The starting design was a helical minibinder of 64 residues, set against a DUF3224 domain-containing protein from a Planctomycetota bacterium.

Target sequence: MPTANATFKIASWKEEPYTTEPQKMVQAHVARTFEGDLEGTSHTEYLMAYTPAGASFVGLERFTGKLKGKEGTFVFQREGDVGADGVVHERFHIIAGSGTGKLEGISGKGTWDSGHADSYPIAFEFTL

Starting binder sequence: SVDELRAKLEAKADEIIEEYGEEGREIAIEYAEKAIENSGFSNTIKYTLMIVLKIHILRALKNQ

Here is the predicted structure of the unmutated complex.
Amino acid sequence: MPTANATFKIASWKEEPYTTEPQKMVQAHVARTFEGDLEGTSHTEYLMAYTPAGASFVGLERFTGKLKGKEGTFVFQREGDVGADGVVHERFHIIAGSGTGKLEGISGKGTWDSGHADSYPIAFEFTL
Amino acid sequence: SVDELRAKLEAKADEIIEEYGEEGREIAIEYAEKAIENSGFSNTIKYTLMIVLKIHILRALKNQ
């Protein structure tokens, strides 16, 4: 099964609270840039809950650009949490049927764990 | 370093929450935001560090 390896940076992050009691819950608007096997940008809409133990999130993210030179878009679903130590534990999968252009028919999945960094490595398995 | 700034801001948030209780929530958030913005770190680090500080402030409030 093919594997993609890339890095990303967070270009912007805006949170809009929609409840504050008993738990703070926000919508987050996040933009990323990608280099490597993914070359392009993405936008994510998260729903996040903050607690004293950490934060928990779900999100949908549309990537636009190239995967190993093949141009198109796809959507992937992220879910996970951030611990009190700031470490993210996330899993994600490509939503089947979301691929466009040369990425039509893409599916795949991966996980992502990270702390603080200027850029983050990300890897995933895919079929196209 | 990011770890040094994180530890400093966590300690400051603890001081603010101990002094002000619930009223210290926004005070601690604003203090962290200013310090992180002035840190010179990349946007990626600033955004993720701010999440950590928000979590820490909630934990400090619970421990009151």

The binder's third helix lay across the target's strands and adjoining loops, running from the target's Ile10 and Asp118, past Trp13, to Tyr50 and Pro52. The first helix reached the target loops carrying Asp85 and His116. Every structure and binding outcome described here is a computed prediction, with no affinity measurement behind it.

The first candidate carried I45L, in the binder's third helix, where Ile45 rested against the target's Ala117 and Asp118. The mutation was predicted to be neutral. Leucine kept these contacts and also reached the target's His116, suggesting that either aliphatic shape could cover this loop. The starting sequence remained the working design.

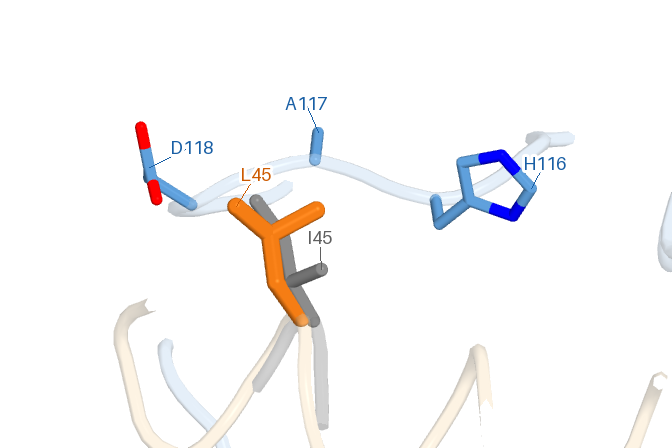
I45L beside the target's His116, Ala117 and Asp118, with the old side chain gray, the new one orange and target residues blue. Dashes in these pictures mark polar contacts in a single prediction; the description keeps to bonds found in a majority of the models.

K62A shortened a lysine at the far end of the same helix, which lay against the target's Pro52. Predicted binding was essentially unchanged, and Lys62 was kept. Alanine still met the proline, so the long chain and its charge apparently added little.

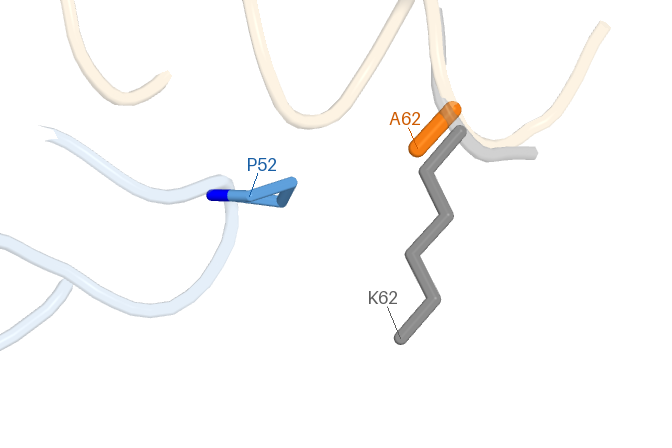
K62A next to the target's Pro52.

In T48H, histidine replaced a third-helix threonine that hydrogen-bonded to the target's His116. This candidate was predicted to bind more tightly and became the working design. His48 lay against the target's Gly115 and His116 and hydrogen-bonded to Tyr120 and the backbones of Gly86 and Gly115. The longer, polar ring probably bridged groups beyond threonine's reach, outweighing lighter contact elsewhere with the target's Ala84 and Asp85.

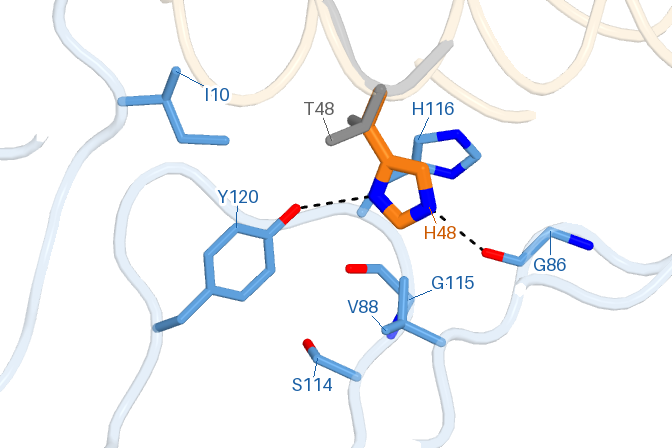
T48H among the target's Gly86, Gly115, His116 and Tyr120.

One turn along, the binder's Val52 only grazed the target's Gly86 and His116, and V52K put a lysine there. The mutation was predicted to destabilize the complex severely and was dropped. No reliable binding arrangement emerged, so there were no new contacts to interpret. A long, charged side chain may have found too little room and water here.

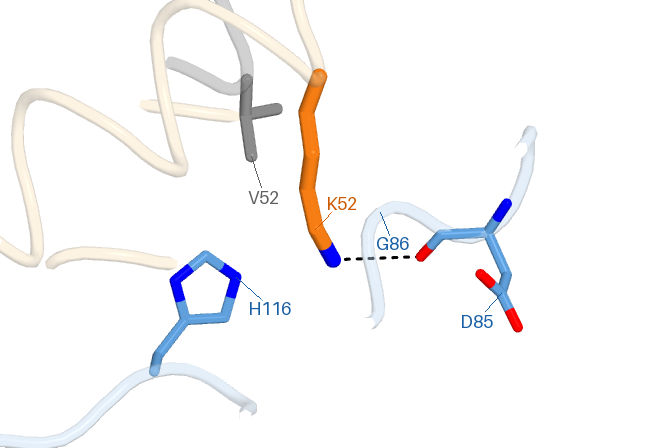
V52K near the target's Asp85, Gly86 and His116.

S42R changed the loop just before the third helix, where Ser42 hydrogen-bonded to the target's Asp118. The candidate was expected to be a weaker binder, so serine stayed. Despite its opposite charge, arginine hardly reached the aspartate. The binder's His48 also lost its bonds to the target's Gly115 and Tyr120, though new bonds formed to the target's His116 and Ala11. A short hydroxyl side chain seemed better matched to the distance.

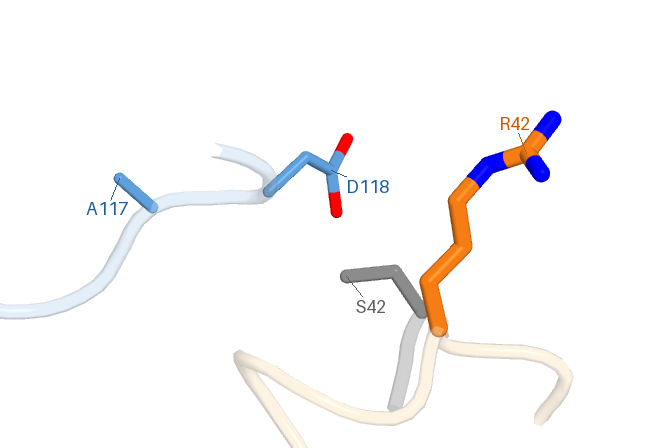
S42R beside the target's Ala117 and Asp118.

The binder's Ile55, in the third helix, sat against the target's Tyr50, Gly54 and Val82. With I55T, the design was predicted to bind far worse, and the mutation was discarded. The model could not place this binder with confidence. Threonine is smaller and more polar, and plausibly failed to reproduce isoleucine's fit on this hydrophobic patch.

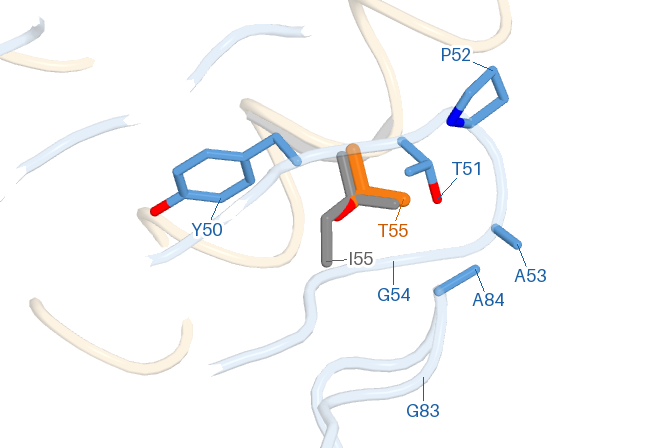
I55T with the target's Tyr50, Gly54 and Ala84.

L49Y introduced an aromatic ring where the third helix's Leu49 leaned on the target's His116. It was predicted to be deleterious and was not kept. Tyrosine still touched the histidine, and the binder's Ile55 gained contact with the target's Ala84, so the contacts offered no clear explanation.

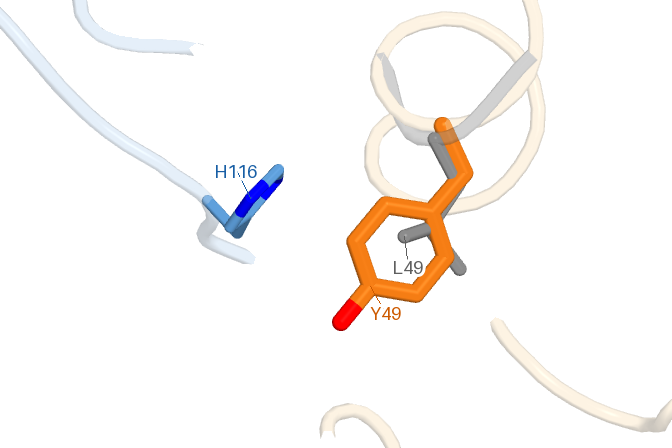
L49Y against the target's His116.

Near the start of the third helix, Thr44 hydrogen-bonded to the backbones of the target's Ile10 and Asp118 and also touched Tyr120. T44S removed its methyl group. The mutation was predicted to stabilize the complex and joined T48H in the working design. Serine preserved all these contacts. The binder's His48 settled against the target's Gly86 but lost bonds to Gly115 and Tyr120, while the binder's Leu49 eased away from the target's His116. The hydroxyl appeared to be the useful part, and losing the methyl may have allowed a better seating.

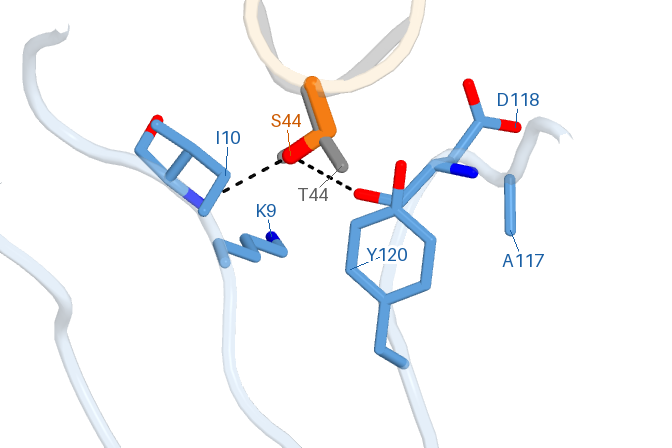
T44S among the target's Ile10, Asp118 and Tyr120.

E22K reversed a charge in the binder's second helix, where Glu22 lay near the target's like-charged Glu21. The candidate was predicted to bind about as well as the working design, which stayed as it was. Lysine made no lasting contact with the target, and any repulsion it relieved was probably weak.

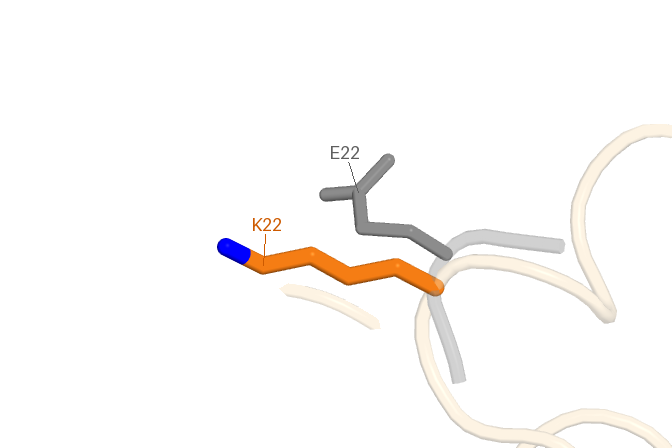
E22K, with no target residue close enough to be drawn.

I55M placed methionine at the binder position facing the target's Tyr50, Gly54 and Val82. This candidate was predicted to bind much more weakly, and isoleucine was retained. Methionine touched the same residues plus the target's Ala55, so lost contacts were not the explanation. Taken with the threonine result, this suggested that the site preferred a side chain both branched and fully nonpolar.

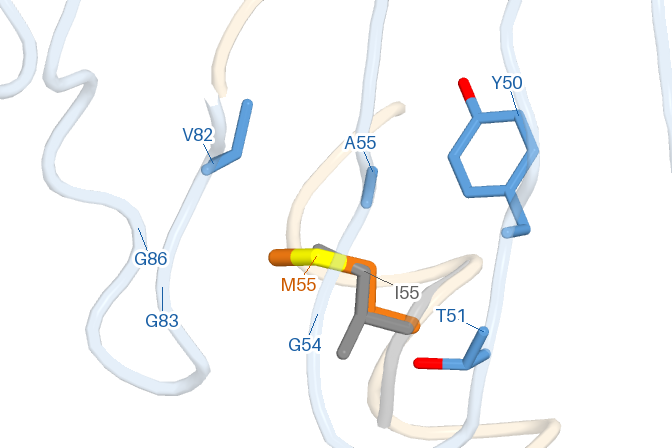
I55M among the target's Tyr50, Gly54, Ala55 and Val82.

The third helix's Ile51 contacted the target's Trp13 and Val82. Changing its branching with I51L made no appreciable difference to predicted binding, and the mutation was not adopted. Leucine lay against the target's Tyr50 instead, apparently exchanging one hydrophobic contact for a comparable one.

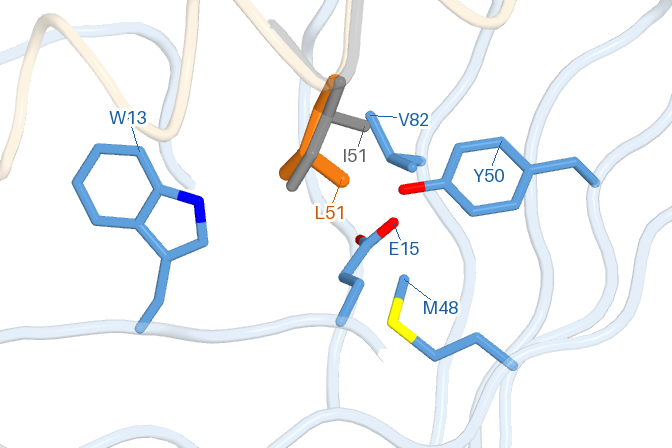
I51L near the target's Trp13, Tyr50 and Val82.

D3Y altered the binder's first helix, where Asp3 only brushed the target's His116. It was predicted to be beneficial and was carried forward with T44S/T48H. Tyrosine rested against the histidine, which also gained a hydrogen bond from the binder's Arg6. Further away, the binder's Asn43 bonded to the target's Ala11 backbone and the binder's Ser44 backbone to the target's Tyr120, although His48 lost its close fit against the target's Gly86. The broad ring likely covered His116 better than a short carboxylate could.

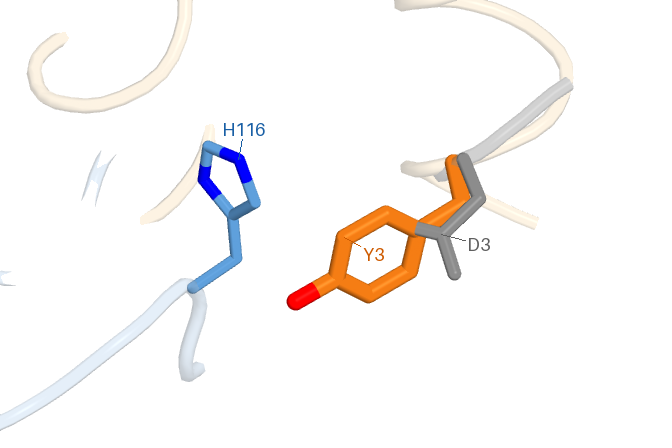
D3Y beside the target's His116.

In this working design the binder's Leu49 again touched the target's His116, and L49N replaced it with a polar amide of similar size. The result was expected to be a much weaker binder and was set aside. Asparagine scarcely met the histidine, and the binder's Ile55 shifted from the target's Val82 to Ala84. Since tyrosine had also fared worse, leucine's aliphatic shape seemed to matter.

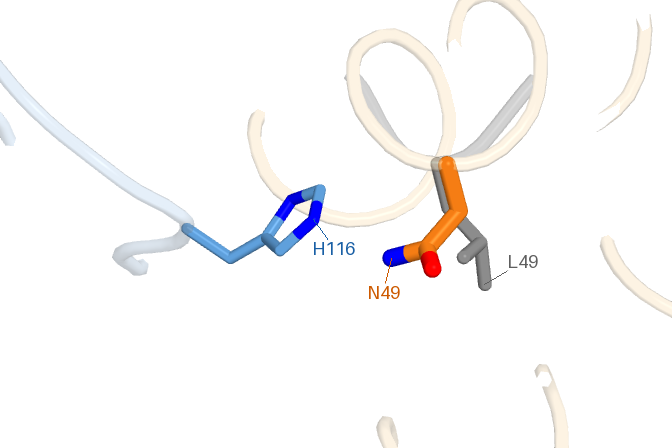
L49N near the target's His116.

V2T exchanged a methyl for a hydroxyl on the first helix's Val2, another neighbor of the target's His116. Predicted binding fell sharply, so valine stayed. Threonine kept the contact and hydrogen-bonded to the histidine, and the binder's His48 bonded to that residue's backbone. However, the binder's Arg6 lost its bond to His116, and the binder's Ser42 sat less closely against the target's Asp118. The hydroxyl may have competed with arginine while weakening the histidine's nonpolar cover.

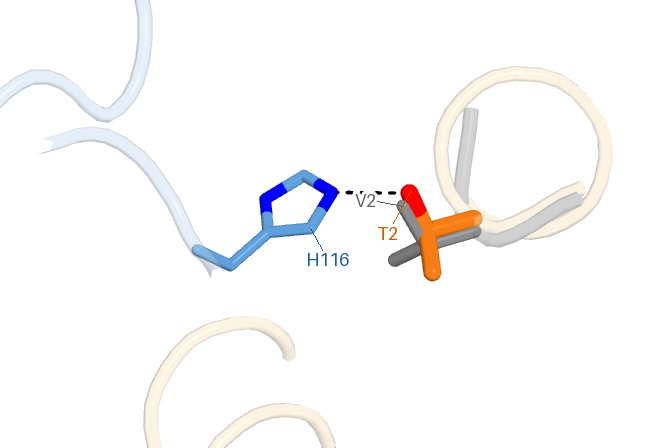
V2T next to the target's His116.

L49Y was then tried with T44S and D3Y present, again replacing the leucine that lay against the target's His116. It was predicted to destabilize the complex greatly and was rejected. Tyr49 hydrogen-bonded to His116 and the binder's His48 to the target's Tyr120, but the binder's Tyr3 and Arg6 lost their hold on His116. The binder's Ile55 also moved from the target's Val82 to Ala84. Both substitutes for Leu49 had brought Ile55 against Ala84, hinting that leucine helped set the helix's position.

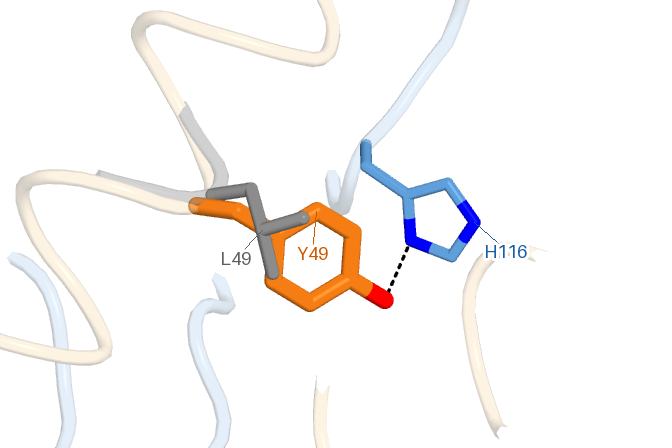
L49Y beside the target's His116.

R6K swapped one positive residue for another in the first helix, where Arg6 hydrogen-bonded to the target's His116 and Asp85 backbone. The candidate was predicted to bind far worse, and arginine was retained. Lysine made neither bond and only skimmed the histidine. Charge alone seemed insufficient, probably because spanning the two loops required arginine's longer, forked end.

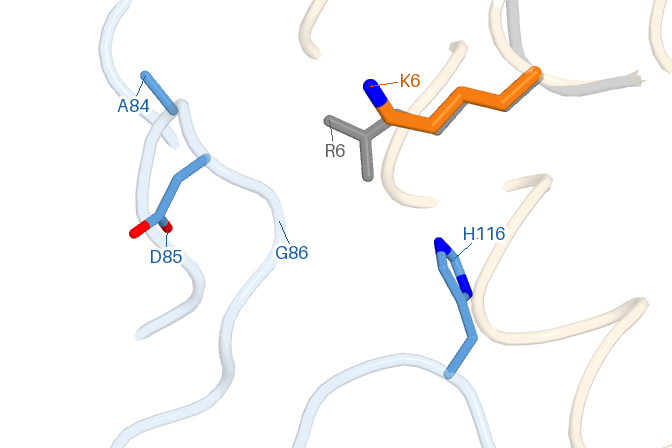
R6K near the target's Asp85 and His116.

The best design overall carried D3Y/T44S/T48H. It was predicted to bind far better than the starting design, with a confidently modelled interface.

Final binder sequence: SVYELRAKLEAKADEIIEEYGEEGREIAIEYAEKAIENSGFSNSIKYHLMIVLKIHILRALKNQ

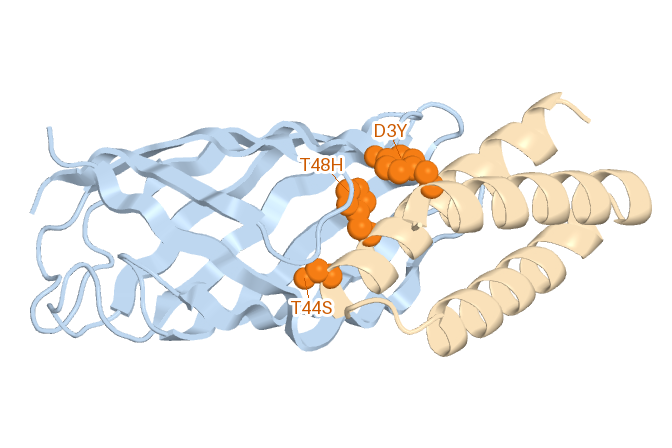
The whole final complex, with the target pale blue, the binder pale orange and the side chains that differ from the start as orange spheres.

The predictions favored a binder that surrounded the target's His116 with nonpolar Val2 and Leu49, aromatic Tyr3, and an arginine at position 6 reaching across to the target's Asp85 backbone. Histidine was preferred to threonine at binder position 48, where it bonded to the backbones of the target's Gly86 and Gly115. Near the target's Ile10 and Asp118, small hydroxyl side chains at binder positions 42 and 44 did best.

Along the rest of the third helix, the predictions favored valine over lysine at 52 and isoleucine at 55, against the target's Tyr50 and Val82. The binder's Tyr47 covered the target's Ile10 and Trp13, Lys54 formed a salt bridge with the target's Glu15, and Leu58 met the target's Tyr50 and Pro52, though none of these was varied. Binder positions 45 and 51 accepted leucine or isoleucine, and the charges at 22 and 62 mattered little.

The predictions argued against the polar or charged replacements tried at binder positions 2, 49, 52 and 55, against larger side chains at 42 and 49, and against methionine at 55 or lysine at 6. An added hydrogen bond did not ensure better predicted binding, particularly when it came at the cost of existing contacts around the target's His116.